Student: A phenylalanine sits between a leucine and an isoleucine in a loop of our target, a DUF4242 domain-containing protein from Actinomadura. What suits a site with such an oily stretch?

The target sequence is: MPRYLVQRNFADGLFIPVDADGAKACLDVVEENAKHGVTWVHSYVSPDKSVSYCIYDGPSPAAIREAAQAANLPADQITEVSVLDPYFYH

The starting nanobody is: QVQLQESGGGLVQAGGSLRLSCTASGRTDGLYVTGWFRQAPGKDREFVAAITRSGSTTDNAGSVKGRFTISRDNAKNTVYLQMNSLKPEDTAVYYCAAGSLFTLRSAEFYRYWGQGTQVTVSS

The predicted pose of the binder on its target:
Amino acid sequence: MPRYLVQRNFADGLFIPVDADGAKACLDVVEENAKHGVTWVHSYVSPDKSVSYCIYDGPSPAAIREAAQAANLPADQITEVSVLDPYFYH
Amino acid sequence: QVQLQESGGGLVQAGGSLRLSCTASGRTDGLYVTGWFRQAPGKDREFVAAITRSGSTTDNAGSVKGRFTISRDNAKNTVYLQMNSLKPEDTAVYYCAAGSLFTLRSAEFYRYWGQGTQVTVSS
């Protein structure tokens, strides 16, 4: 499964509270992504919350964009990436 | 589908108060933020206030901080905007909007919108 880095810009700041509403909102995005064959791995968020870098596994950039549109999330740049992990190497 | 209906607009003198209501009907699962926006003639739509579904977080634009209070009654699927100490510059059409929970202030991330209710503040 190809892996993608999705840059998302939030001019007014990303907001996901650490509570039940935030958890349900994230679960809804996961469910919507699954309809498009897209799996959320994890994300990195800038300190001012103006940008996120979300790591996704999915079949194509088009599937990533369709999932983002259905979840009402920006997908400002989608780049196919590979994993380099020090635990893969001795 | 979700439908949002605003009410409570009208004409009021400066220094007065109004309470706007936004009632949601239809399928509301997946809606985690309700917000109020306003648009004066010839101006861009601007953020006024937002509240999360649980009510745990509220956010107010600086221009209305201390004067407007957003609250909700989940049993009635209704969000309220209590507007106190109204000024002529508060004159606008007020829109209720609802969306998923990833930004509070950005209109582009609100999926559903009401038709608007006019608030006019005379000097």

Tutor: We can follow the substitutions, numbering each chain sequentially. Every structure and binding outcome here is a computational prediction, with nothing measured. The starting nanobody has no reliable placement on the target, so its contacts are unknown.

Student: What does S100T do in the nanobody's CDR3?

Tutor: Predicted binding stays about the same. The extra methyl group leaves the placement unresolved.

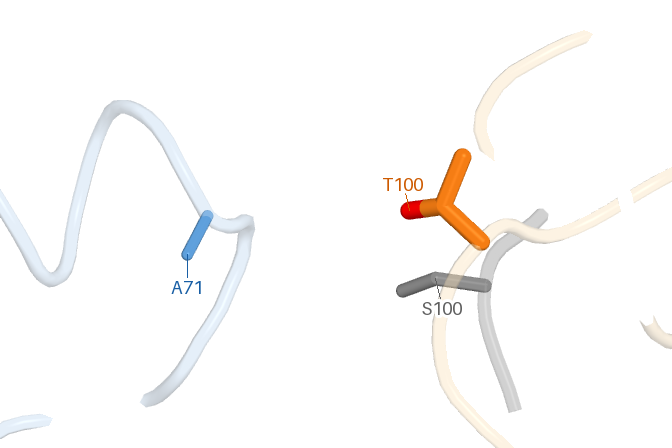
S100T is shown near target A71, with the old side chain gray, the new one orange and target residues blue. Dashes in these pictures mark polar contacts in a single prediction; the discussion ignores those that don't recur across predictions.

Student: And R111V, at another CDR3 position with no known partner?

Tutor: Affinity is expected to hold level. Trading a long, charged side chain for a short, oily one reveals no binding mode.

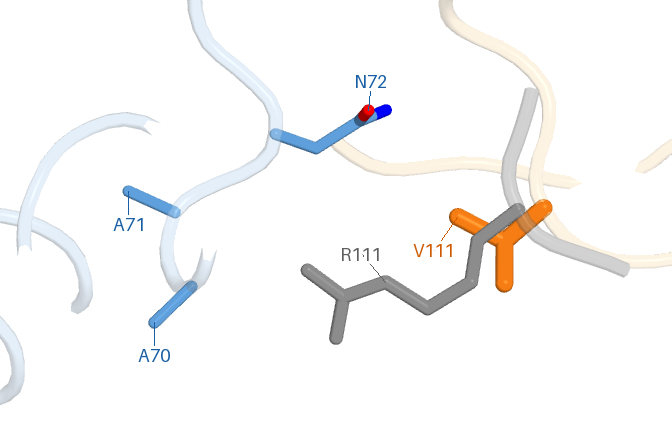
R111V is shown with target A70, A71 and N72.

Student: Suppose R111K keeps that charge, alongside S56V in CDR2, where contacts are also unknown?

Tutor: The model sees little difference, and this variant remains unplaced too.

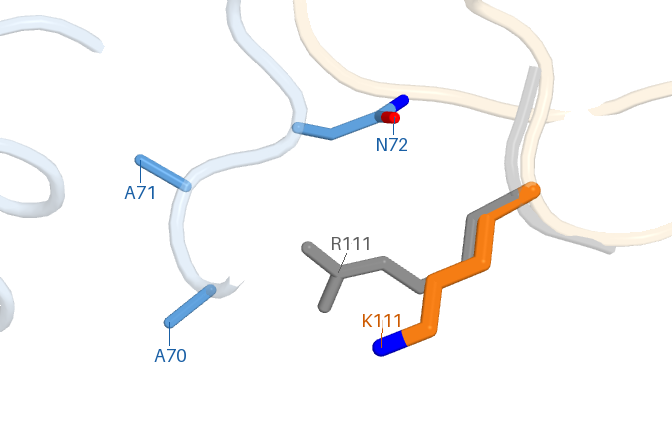
R111K is shown beside target A70, A71 and N72.

Student: What about S56K with T103F in CDR3, neither having an established contact?

Tutor: That is a poorer predicted binder. It has no dependable pose to explain why, and either substitution could be responsible.

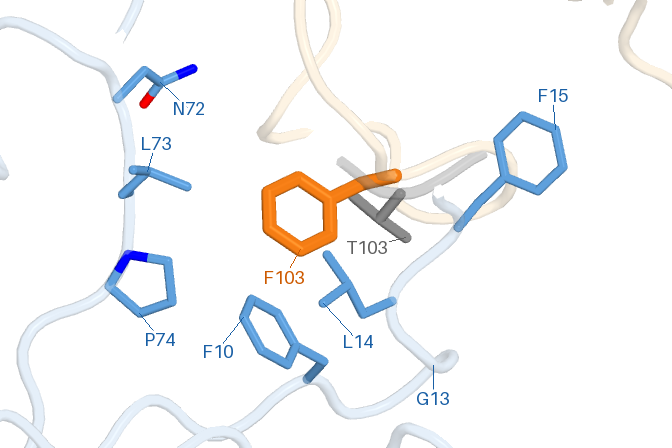
T103F is shown with target F10, L14, F15 and L73.

Student: R53G removes a CDR2 side chain whose partners are unknown. Does it matter?

Tutor: Predicted binding hardly moves. With the docking uncertain before and after, that says little about the arginine's role.

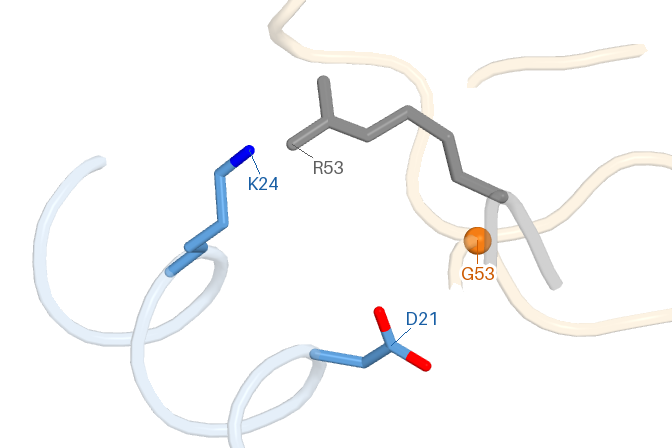
R53G is shown near target D21 and K24.

Student: How about S56T with S106G in CDR3, replacing two unplaced serines?

Tutor: They give no clear predicted gain or loss. A pose does emerge, with T56 hydrogen-bonding to target D19 and G106 grazing target D12, but the starting design stays our reference.

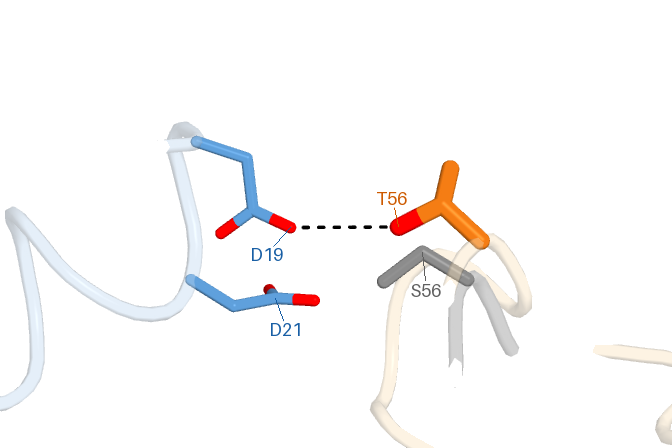
S56T is shown with target D19 and D21.

Student: And Y32D in CDR1 with S100R, again without known contacts?

Tutor: This variant is about as likely to bind, by the model. R100 rests against target A71 and D32 against target A25. D32 also lies near target D28, so repulsion between like charges may offset the packing.

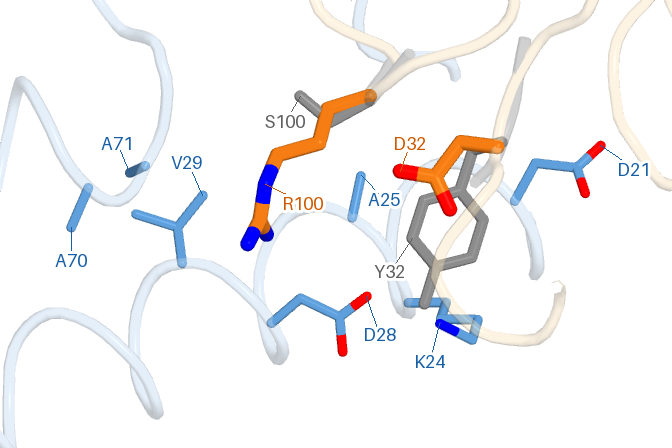
Y32D and S100R are shown with target A25, D28 and A71.

Student: F109M swaps a CDR3 ring with no assigned partner for a flexible chain. What follows?

Tutor: Expected affinity is essentially unchanged, and there is no trustworthy interface to interpret.

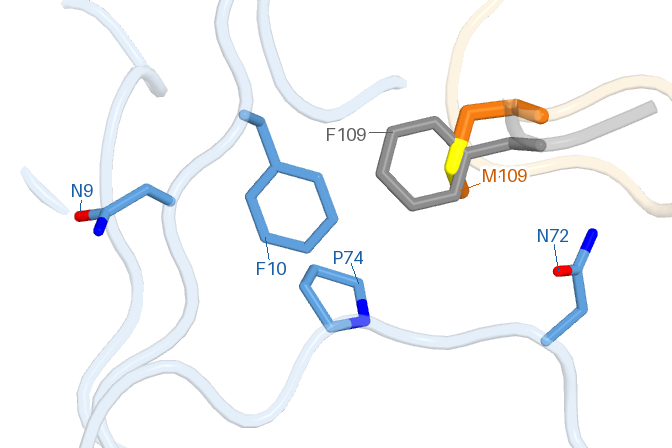
F109M is shown near target F10 and P74.

Student: What of S54R in CDR2 with T103L, both starting without defined contacts?

Tutor: The prediction is level again. Still, R54 packs against target D19 and D21, forming a salt bridge with D19, while L103 meets target F10 and L14. Plausible contacts need not improve a design.

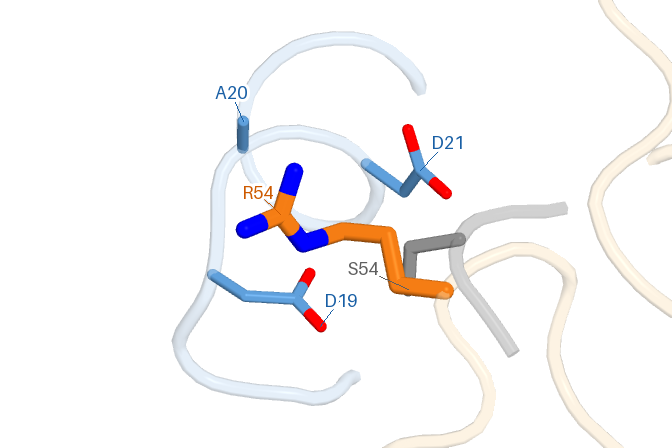
S54R is shown with target D19, A20 and D21.

Student: And S54R alone, on the unplaced starting design?

Tutor: It is neither a better nor a poorer predicted binder. R54 now lies against target D21, with a backbone hydrogen bond between them. Its shifting contacts suggest it has no single preferred fit.

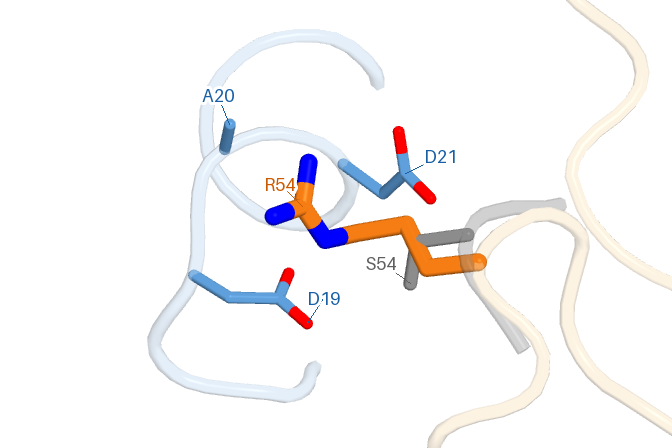
S54R alone is shown beside target D19, A20 and D21.

Student: Does F109Y, adding a hydroxyl to that unassigned ring, change anything?

Tutor: Very little in predicted affinity, and the nanobody's position is still uncertain.

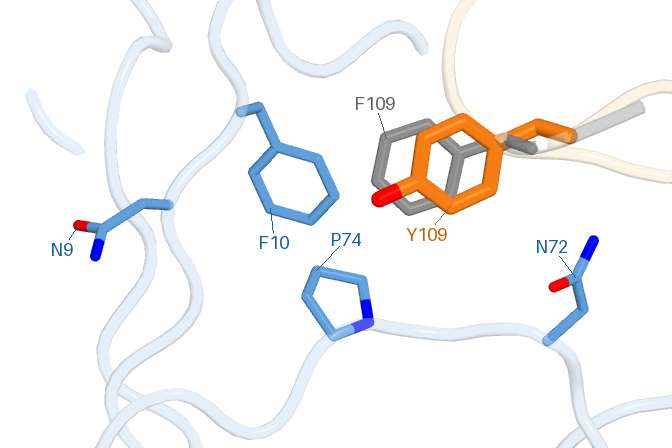
F109Y is shown with target N9, F10 and P74.

Student: What about L101V, shortening a CDR3 residue with no known contact?

Tutor: That variant is predicted to bind more tightly and becomes the best design so far. The nanobody now takes a defined position, with V101 against target L73. Perhaps the compact valine lets the loop sit closer to this hydrophobic surface.

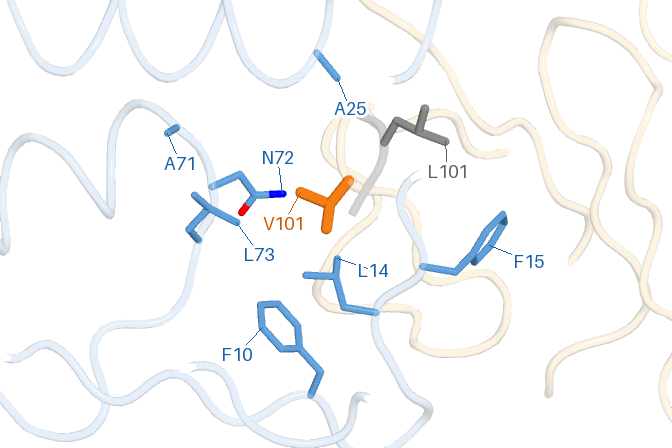
L101V is shown among target F10, L14, F15 and L73.

Student: In that design, R111 hydrogen-bonds to the backbone of target Q69 and A70. What does R111Y do?

Tutor: It is expected to reduce affinity, so R111 stays. The pose becomes unreliable again. A rigid ring probably cannot reproduce those bonds and may fit poorly there.

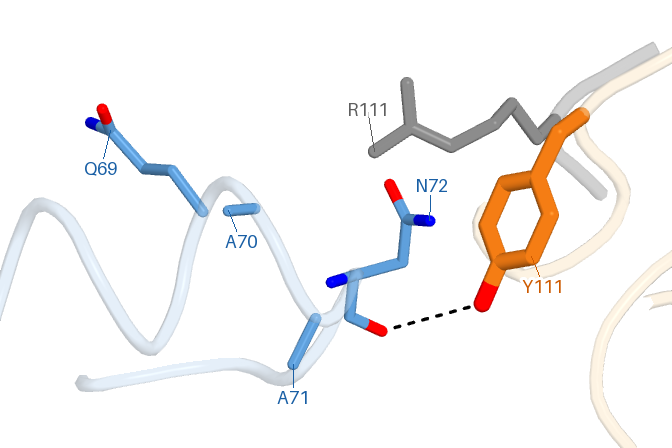
R111Y is shown with target Q69, A70 and N72.

Student: T103 hydrogen-bonds to the backbone of target G13. What happens with T103V?

Tutor: It is a predicted gain, and we carry it forward with L101V. V103 packs against target F10 and L14. Valine has threonine's shape with a methyl replacing the hydroxyl, which likely suits these oily neighbours. Leucine reached them too without a gain, though in a different background.

Elsewhere, binder Y32 gains a hydrogen bond to target K24, while R53 meets target D21 and F102 meets target G22. Binder L104 loses touch with target F15, and R111 loses its bond to target Q69, so the effect may extend beyond one side chain.

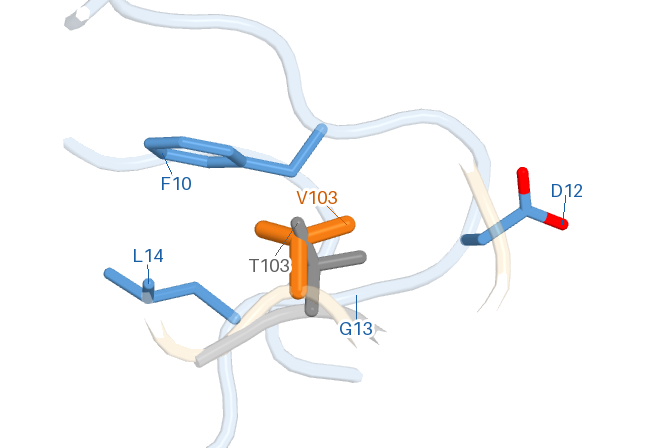
T103V is shown with target F10, G13 and L14.

Student: Binder F102 forms a backbone-to-backbone hydrogen bond with target F15, that loop phenylalanine, and packs against target F15, I16, P17, D21, G22 and A25. How does F102Y fare?

Tutor: It is more likely to bind, by the model, and joins the best design so far. Y102 keeps the backbone bond and the packing, except with D21. No new hydrogen bond appears for the hydroxyl, so the contacts leave the gain unexplained.

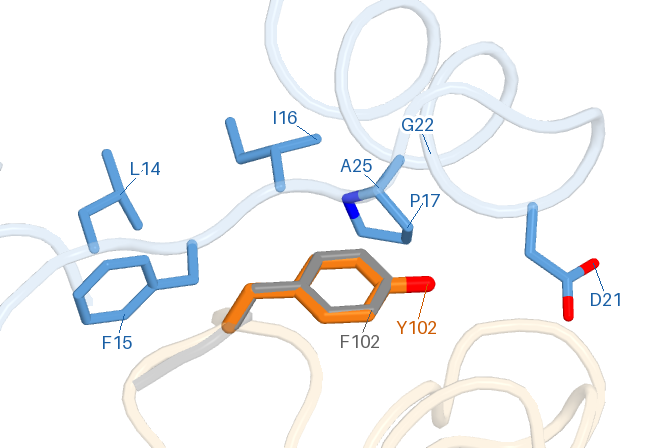
F102Y is shown with target F15, I16, P17, G22 and A25.

Student: R53 now forms a salt bridge with target D21. What about R53L?

Tutor: The predicted loss is large, so we keep arginine. The nanobody no longer docks convincingly. Leucine cannot pair with aspartate, suggesting that the bridge anchors this pose. R53G may have been harmless because the starting design had no settled pose to lose.

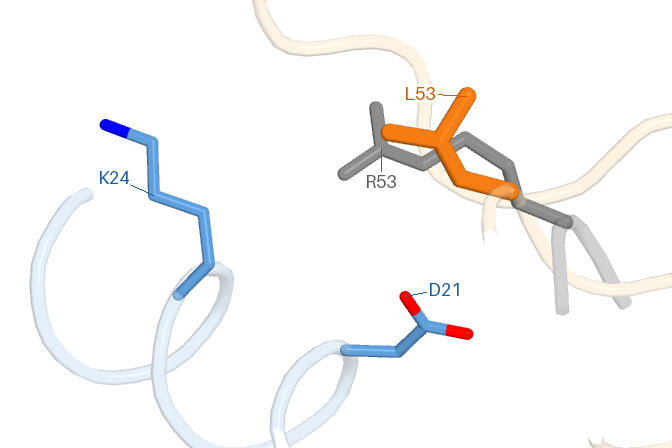
R53L is shown beside target D21 and K24.

Student: S106 hydrogen-bonds to target D12. And S106N?

Tutor: Predicted affinity is much the same, and serine stays. N106 only brushes D12, so that bond appears dispensable.

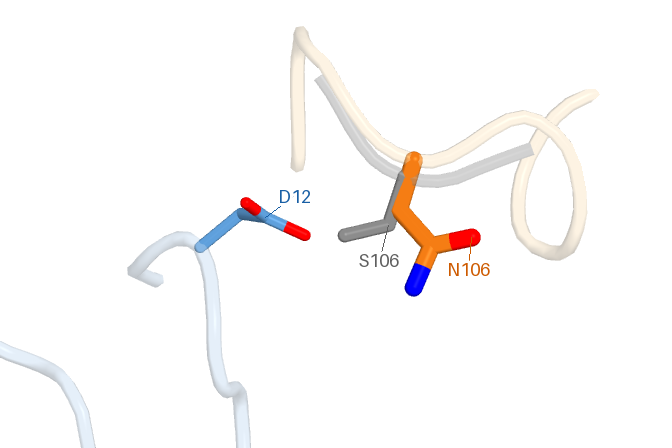
S106N is shown with target D12.

Student: T57 in CDR2 has no consistent contact, and R111 now only skims target A70 and N72. What do T57I and R111Q do together?

Tutor: They are expected to enhance affinity, and both are kept. I57 packs against target F15 and P17, Q111 rests on target N72, and binder S56 gains a hydrogen bond to target D19. Isoleucine plausibly covers more hydrophobic surface, while the slim, polar glutamine may fit where tyrosine did not. Neither can be credited separately.

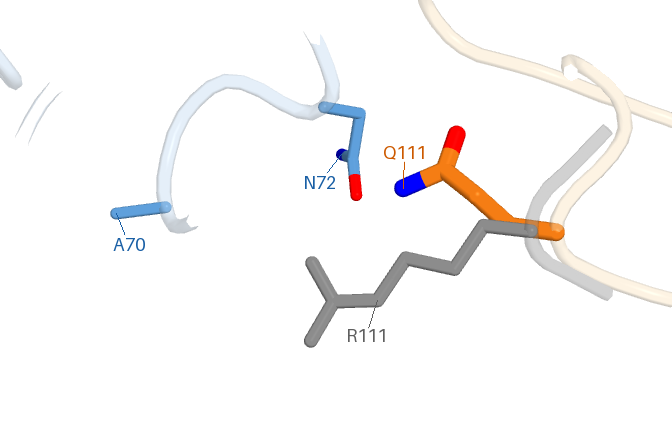
R111Q is shown with target A70 and N72.

Student: Which design comes out best overall?

Tutor: The one combining T57I, L101V, F102Y, T103V and R111Q. It is a far better predicted binder than the start, although its modelled interface is only moderately certain.

Its sequence is: QVQLQESGGGLVQAGGSLRLSCTASGRTDGLYVTGWFRQAPGKDREFVAAITRSGSITDNAGSVKGRFTISRDNAKNTVYLQMNSLKPEDTAVYYCAAGSVYVLRSAEFYQYWGQGTQVTVSS

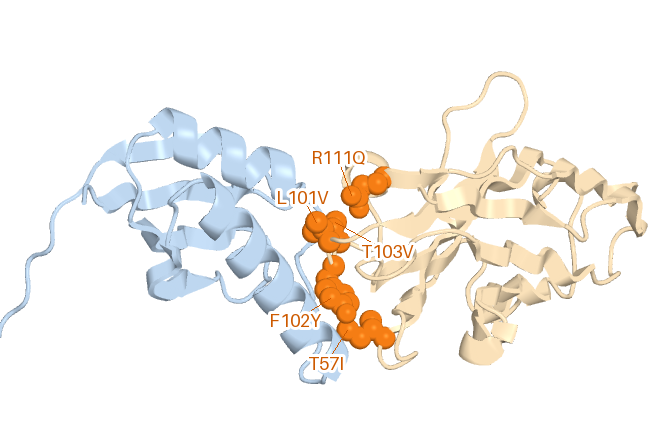
The final complex shows the target in pale blue, the binder in pale orange and the changed side chains as orange spheres.

Student: So what does this target want from a binder?

Tutor: The predictions favor a hydrophobic centre with polar partners around it. In CDR3, that means compact valines at 101 and 103, against target L73, F10 and L14. Between them, tyrosine at 102 lies along target F15, I16 and P17 and bonds to the F15 backbone. Binder I57 and F109 extend the packing, with F109 on target F10 and P74.

Around that centre, the predictions favor arginine at 53, paired with target D21. The final model also has binder D29 pairing with target K24, Y32 bonding to target D28, small hydroxyl side chains at 54 and 56 bonding to target D19, and Q111 against target N72, though their individual contributions are unknown.

The clearest things to avoid are leucine at 53 and tyrosine at 111. Phenylalanine at 103 and lysine at 56 are suspect only as a pair.